# A nanobody against the loops of a Ycf48/Hcf136-like domain

An asparagine sits in the middle of this site, just after a glycine on one of the target's loops, with a lysine nearby and a largely nonpolar patch to one side. The target is a photosystem II assembly factor Ycf48/Hcf136-like domain from Phyllobacteriaceae, and the binder is a nanobody. Nothing here has been made or assayed, so every structure and every effect on binding is a prediction.

Target sequence: MTVSLADPKVVYGAYGVLQMSRDAGKSWSEVGPLPDNLIDMAASANDAKTIYAATEMGLAVSKDEGRTWETILDGAPVSFVEVTGDGTAYAFVLGRGFVRFREDQPTPDTVSNDWGNRIPLHLAVDPTNAKRMFVATHKGDILVSADGGIKWTVLGG

Starting nanobody: QVQLQESGGGLVQAGGSLKLSCTASGLNSDVLALGWFRQIARKKREFVASILLLYPFTNYLDSVKGRFIISRDDAKNTLYLQMNSLKPEDTAVYYCAAKTDTIGLTDPDYFAYWGQGTQVTVSS

Predicted complex (target, then binder):
Amino acid sequence: MTVSLADPKVVYGAYGVLQMSRDAGKSWSEVGPLPDNLIDMAASANDAKTIYAATEMGLAVSKDEGRTWETILDGAPVSFVEVTGDGTAYAFVLGRGFVRFREDQPTPDTVSNDWGNRIPLHLAVDPTNAKRMFVATHKGDILVSADGGIKWTVLGG
Amino acid sequence: QVQLQESGGGLVQAGGSLKLSCTASGLNSDVLALGWFRQIARKKREFVASILLLYPFTNYLDSVKGRFIISRDDAKNTLYLQMNSLKPEDTAVYYCAAKTDTIGLTDPDYFAYWGQGTQVTVSS
Repeated sequence: MTVSLADPKVVYGAYGVLQMSRDAGKSWSEVGPLPDNLIDMAASANDAKTIYAATEMGLAVSKDEGRTWETILDGAPVSFVEVTGDGTAYAFVLGRGFVRFREDQPTPDTVSNDWGNRIPLHLAVDPTNAKRMFVATHKGDILVSADGGIKWTVLGG
Repeated sequence: QVQLQESGGGLVQAGGSLKLSCTASGLNSDVLALGWFRQIARKKREFVASILLLYPFTNYLDSVKGRFIISRDDAKNTLYLQMNSLKPEDTAVYYCAAKTDTIGLTDPDYFAYWGQGTQVTVSS
């Protein structure tokens, strides 16, 4: 599930099909099929109709509540997608690394590629300090960055 | 330690089929993918196919796509390469390999463990 940052009453959910609420989860309607092999979703900070999908084949965006999808990246799995309130999107692309883009110019830049054997599956960004970030990896460890995702260290390690 | 052992190579006529096997031992959470490479004498090892362990994502060399099928049997810790519609240019030593780095999905420099190889010869 992901809540629109542009309109917090708008919620998107994946349960067999793409579902949408316009009343903060009180009622739901089907809006269309899910993208194939969906891994993660994130709602836009700028537009309640816009959602991103991380899939086993790449990263895509819908600007019409999931009715049609445009490719941002293809050719590799994307393990997560996260959007922050300032309109910055983050993702991890296997074979490439941790990437970032602005929603108004969705051309991802590689922020870091020195991940060794760790695949981040979830990202949390400190809402009061966008350079402070945390990921949980597939190995079960937590990494922290103090510089916006350029360098990462193992928390508690 | 990760150890890989190939089998199933041999001589086959063009248009025929062959199934390679790779038994893997010592796999751990550091291993992200398993794959097949091939080497013609005095050339660099060429990527053939790979399968990720975390996602059901497979990748193929363009010239084998649709003819070769990579698969795994987790219960037997075995990687397979089904090779169909074989051509003389498929003749090579085939290697099983294991990847421990998130970068370079098809680059042999980013695969850390290798088997000894098995010869496949396709006669015209």

Numbering is sequential along each chain and follows no antibody scheme. In the starting model, CDR1 meets that asparagine and lysine, the target's Asn117 and Lys139. CDR2 covers the patch around the target's Pro77, and CDR3 lies along the loops carrying Gly95 and Gly116. Replacements are always in the nanobody, and each mutant is built on and compared with the current lead, initially the starting design.

## CDR2 and CDR3 beside Pro77 and Gly95

L52D+G104E introduces two acids. Leu52 rests on the target's Pro77, while Gly104 only grazes the target's Gly95. The mutant ranks far worse and has no reliable docked position. A carboxylate is a poor partner for a proline ring, and a glutamate may not fit where glycine does, but either could be responsible.

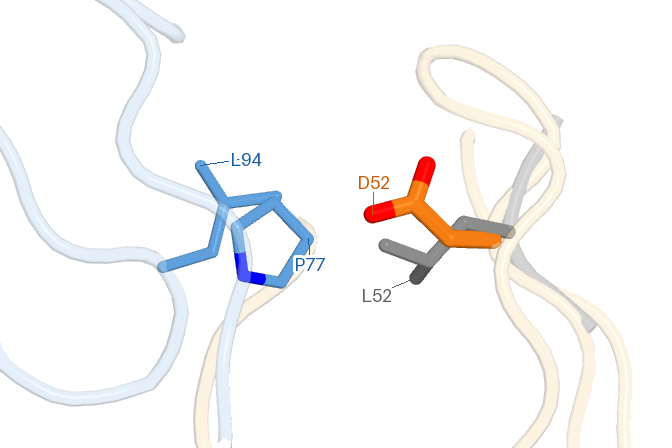
L52D laid onto the earlier design's pose near Pro77 and Leu94, with the old side chain gray, the new one orange and target residues blue. These views use one predicted model apiece and draw its polar contacts as dashes; the text goes by what most predictions agree on, which may be fewer bonds.

I103Q+L105T makes CDR3 more polar. Ile103 lies against the target's Gly95, Arg96 and Asn113, and Leu105 against Leu94 and Gly95. The pair ranks better and becomes the current lead. Gln103 hydrogen-bonds to the backbone of Asn113, whereas Thr105 hardly reaches the target. The nanobody's Asp30 and Thr102 lose their packing on Asn117 and Phe92, respectively. A polar group may suit this loop edge, though this mutant alone cannot apportion the credit.

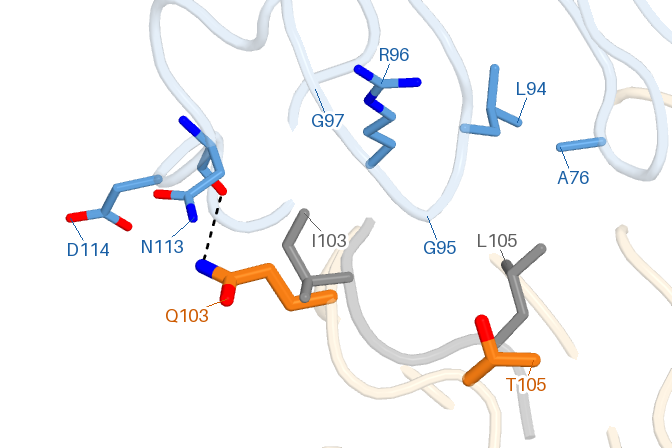
I103Q+L105T, with target residues including Leu94, Gly95, Arg96 and Asn113.

T100R enlarges a threonine that just brushes the target's Gly116 and Asn117. Predicted affinity is far lower, and the complex can no longer be modelled with confidence. Perhaps there is no room for arginine here, or the threonine helps shape CDR3.

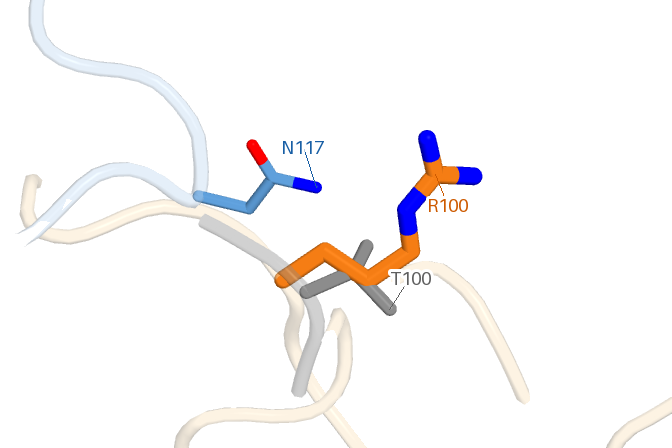
T100R beside the target's Asn117.

## CDR1 at Asn117 and Lys139

D30L+L52V alters Asp30, which hydrogen-bonds to the target's Asn117 and forms a salt bridge with Lys139, along with Leu52 on the target's Pro77. This mutant scores far below the current lead, with no dependable pose. Leucine can make neither of the aspartate's polar interactions, although the shorter valine may also contribute.

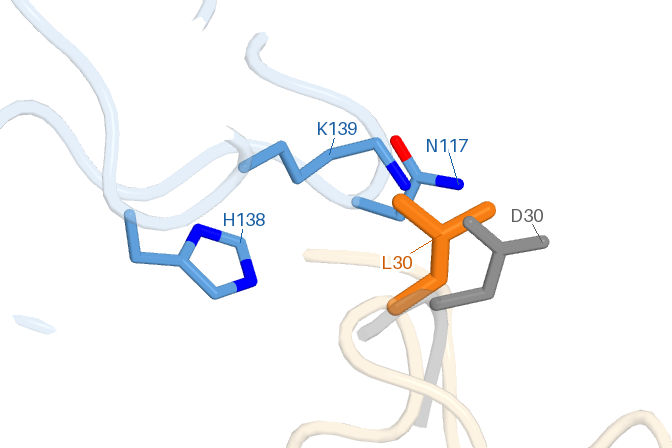
D30L laid onto the earlier design's pose, near Asn117, His138 and Lys139.

D30Y changes that same aspartate, the partner of Asn117 and Lys139, on its own. It is predicted to weaken binding greatly, and again the placement is uncertain. One replacement here is therefore enough to upset the model. The likely explanation is that a small carboxylate satisfies both target side chains in a way a bulky neutral ring cannot.

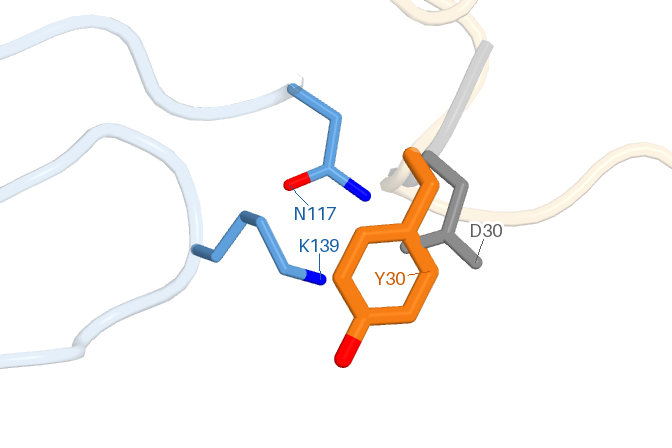
D30Y with the target's Asn117 and Lys139.

## The Pro77 patch and the CDR3 contacts

In F57L+T102R, the outgoing Phe57 covers the target's Met57, Gly75, Ala76 and Pro77. Thr102 makes backbone-to-backbone hydrogen bonds with Gly95 and Gly116, plus a further bond to the Gly116 backbone. The mutant ranks far worse and does not dock convincingly. Arginine could disrupt such a close main-chain approach, but its effect cannot be separated from the leucine's.

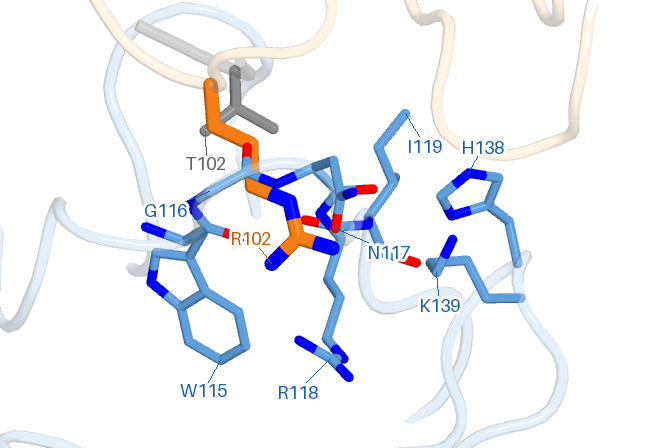
T102R laid onto the earlier design's pose, near target residues Trp115 to Ile119, His138 and Lys139.

T105L restores the original leucine in place of a threonine that skims the target's Gly95. It ranks about level with the current lead, so Thr105 stays. The leucine packs on Leu94 and Gly95 again, Asp30 and Thr102 recover their packing, and Gln103 settles against Asn113. These extra contacts bring no evident benefit, which points to I103Q as the source of the earlier gain.

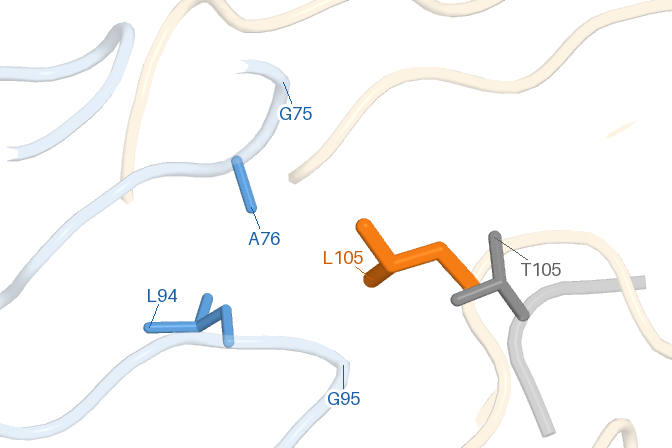
T105L near the target's Gly75, Ala76, Leu94 and Gly95.

D30F+Y55P replaces the aspartate that binds Asn117 and Lys139, together with Tyr55, whose ring spans the target's Ile39, Glu56, Pro77, Ser79 and Leu94. The mutant is predicted to bind far more weakly, and no trustworthy pose emerges. Losing the aspartate might suffice, but proline also cannot cover the tyrosine's footprint and may distort CDR2.

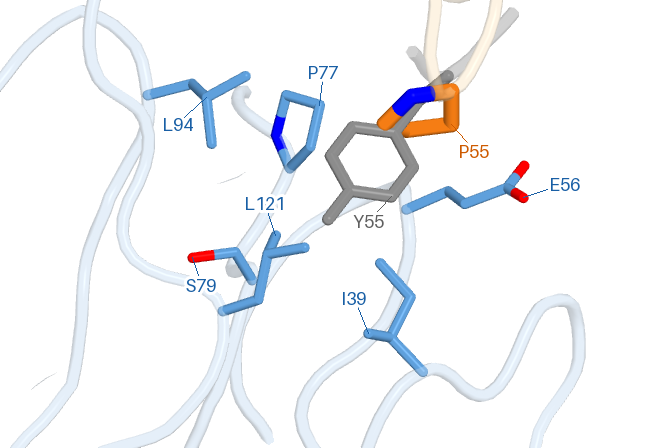
Y55P laid onto the earlier design's pose, among Ile39, Glu56, Pro77, Ser79, Leu94 and Leu121.

Q103R puts a positive charge in place of the glutamine bonded to the backbone of the target's Asn113. Predicted affinity is higher, and this mutant takes over as the current lead. Arg103 packs against the target's Asp114 and forms a salt bridge with it. Asp30 regains its packing on Asn117, while Thr102 gives up its additional bond to Gly116. The new charge pair is the probable reason for the gain.

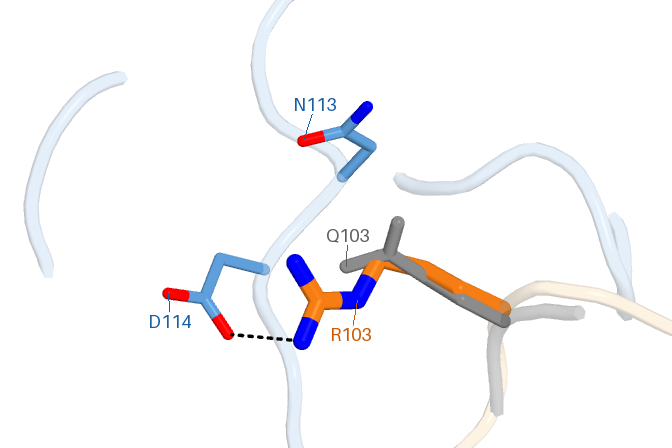
Q103R beside the target's Asn113 and Asp114.

## Nonpolar side chains of CDR1 and CDR2

L32I+P56G changes Leu32, now lying on the target's Asn117 and Ile119, and the nanobody's Pro56, which leans on the target's Glu56. The result scores below the current lead. Ile32 keeps both neighbors, but Gly56 makes no steady contact. The nanobody's Ser29 also loses a hydrogen bond to Lys139, and Tyr55 loses touch with Leu94. Glycine may loosen CDR2, though the altered branching at position 32 could matter too.

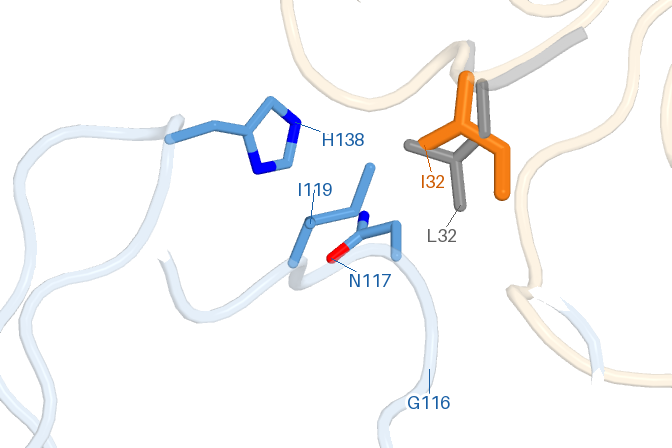
L32I with the target's Gly116, Asn117, Ile119 and His138.

S29L+F57V acts on both loops. Ser29 hydrogen-bonds to the target's Lys139 and, through its backbone, to His138, while Phe57 lies over the target's Met57 and Gly75 to Pro77. The combination is predicted to strengthen binding and is carried forward as the current lead. Leu29 keeps the backbone bond and packs on His138 and Lys139. Val57 has a smaller footprint, on Glu56 and Pro77, and Thr102 meets Phe92 again. Leucine may profit from the histidine ring and the lysine's aliphatic stem, but neither replacement is tried alone.

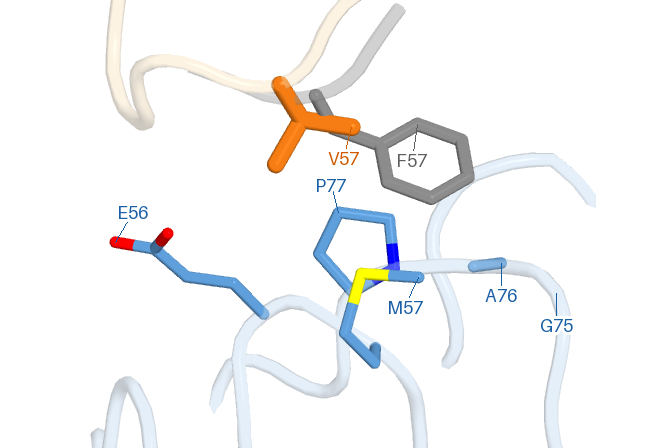
F57V near the target's Glu56, Met57, Gly75, Ala76 and Pro77.

L54T+V57Y shortens Leu54, which touches the target's Ile119, and puts a ring in place of Val57, which touches Glu56 and Pro77. It ranks far worse. Yet Thr54 still reaches Ile119, and Tyr57 adds the target's Met57 and Ala76, with a hydrogen bond to the Gly75 backbone. Leu52 gains Leu94, while Leu29 loses its packing on His138. The contacts do not readily explain so large a drop, though threonine may be a poorer match for isoleucine.

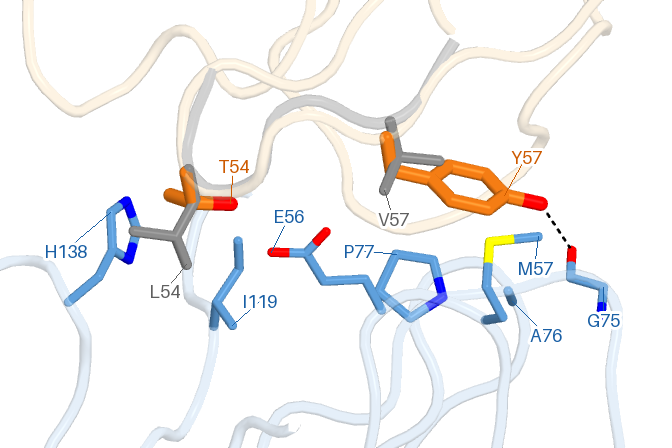
L54T+V57Y, with target residues including Glu56, Met57, Gly75, Pro77 and Ile119.

## Around the Asp114 to Ile119 loop and Tyr55

D30S+D101H removes two nanobody acids: Asp30, engaged with the target's Asn117 and Lys139, and Asp101, which sits against Gly116. Predicted affinity falls sharply, and the binding mode is unresolved. Serine is small and polar but cannot form the salt bridge, which fits a need for charge at position 30. The histidine's share is unknown.

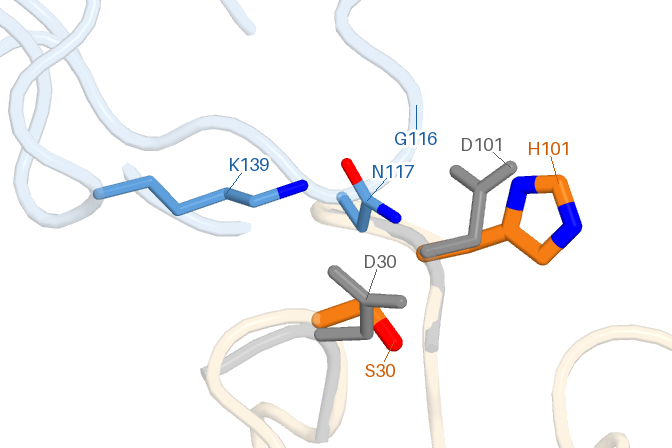
D30S+D101H laid onto the earlier design's pose, near Gly116, Asn117 and Lys139.

Y55K+T100N replaces the tyrosine spread across the Pro77 patch and the threonine at the edge of the target's Gly116 and Asn117. The mutant scores far below the current lead. Lys55 touches only the target's Glu56, without a salt bridge, and Asn100 remains peripheral. Leu52 picks up Leu94, but Leu54 and Pro56 lose their packing and Arg103 loses its salt bridge. Removal of the broad aromatic surface is a plausible cause, although the asparagine cannot be cleared.

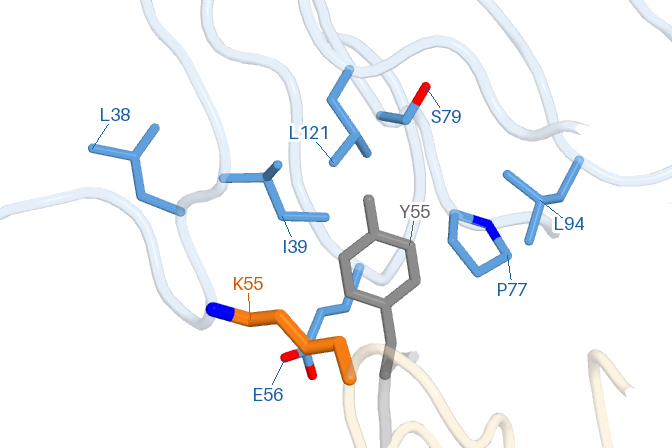
Y55K among target residues including Ile39, Glu56, Pro77, Ser79 and Leu94.

L32A trims the leucine resting on the target's Asn117 and Ile119 to a methyl group. The mutant is predicted to bind much more weakly and has no well-defined position on the target. Alanine probably leaves a gap against the loop, and may also deprive neighboring nanobody residues of support.

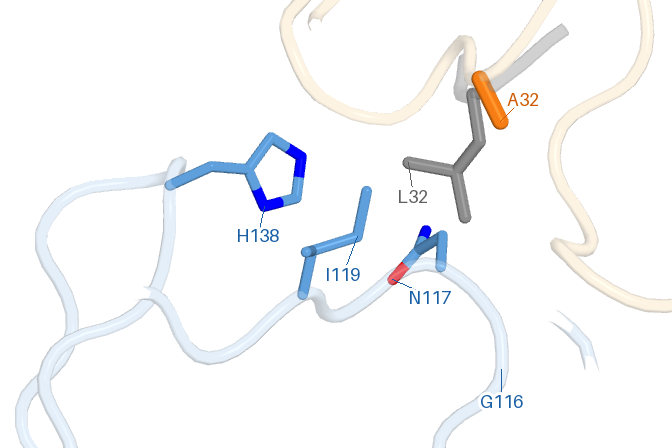
L32A near the target's Gly116, Asn117, Ile119 and His138.

T100S+R103K makes two conservative replacements, at the threonine skirting the target's Gly116 and Asn117 and at the arginine paired with Asp114. It ranks worse. Ser100 stays marginal, and Lys103 only brushes Asn113 and Asp114, with no salt bridge. Thr102 regains its extra bond to Gly116 but leaves Phe92. Arginine's reach and broad guanidinium may matter beyond its charge, although serine could contribute to the loss.

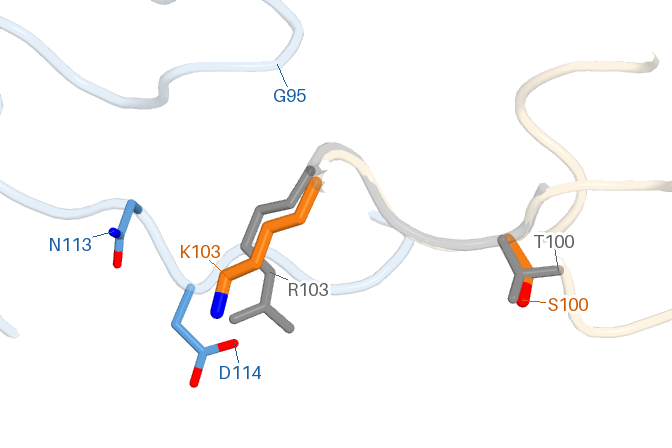
T100S+R103K, with the target's Gly95, Asn113 and Asp114.

## What the target wants

The best design is the one reached with S29L+F57V, carrying S29L+F57V+I103R+L105T relative to the start. It ranks far better than the starting nanobody, and its interface is modelled with confidence.

Final nanobody: QVQLQESGGGLVQAGGSLKLSCTASGLNLDVLALGWFRQIARKKREFVASILLLYPVTNYLDSVKGRFIISRDDAKNTLYLQMNSLKPEDTAVYYCAAKTDTRGTTDPDYFAYWGQGTQVTVSS

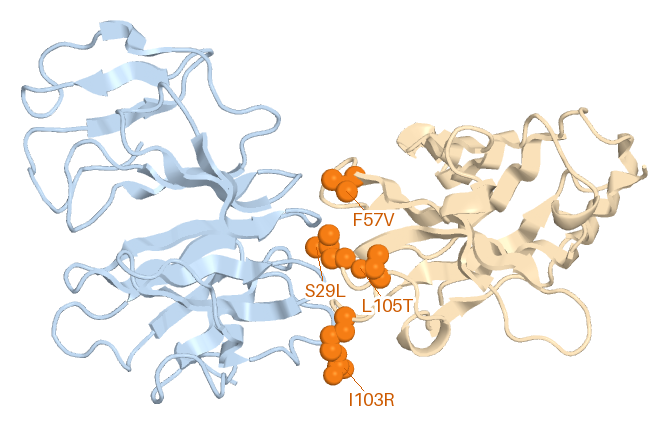
The final complex, with the target pale blue, the nanobody pale orange and side chains that differ from the start as orange spheres.

The predictions favor two charge pairs: the nanobody's Asp30 with the target's Lys139, backed by a hydrogen bond to Asn117, and the nanobody's Arg103 with the target's Asp114. They also favor a leucine-sized side chain at position 32 against Asn117 and Ile119. Leu29 and Val57 are supported as a pair, while position 105 accepts threonine or leucine.

With less certainty, since these positions change only in double mutants, the models favor aromatic Tyr55 over the Pro77 patch, flanked by nonpolar Leu52, Leu54 and Pro56. The same caution applies to keeping Asp101 and Thr102 in CDR3, where the threonine's backbone bonds to the target's Gly95 and Gly116.

The changes to avoid, by these predictions, are neutralizing Asp30, shrinking Leu32 to alanine, putting arginine at position 100 and, more tentatively, placing charges on the Pro77 patch. Extra contacts alone do not make a design rank better against this target.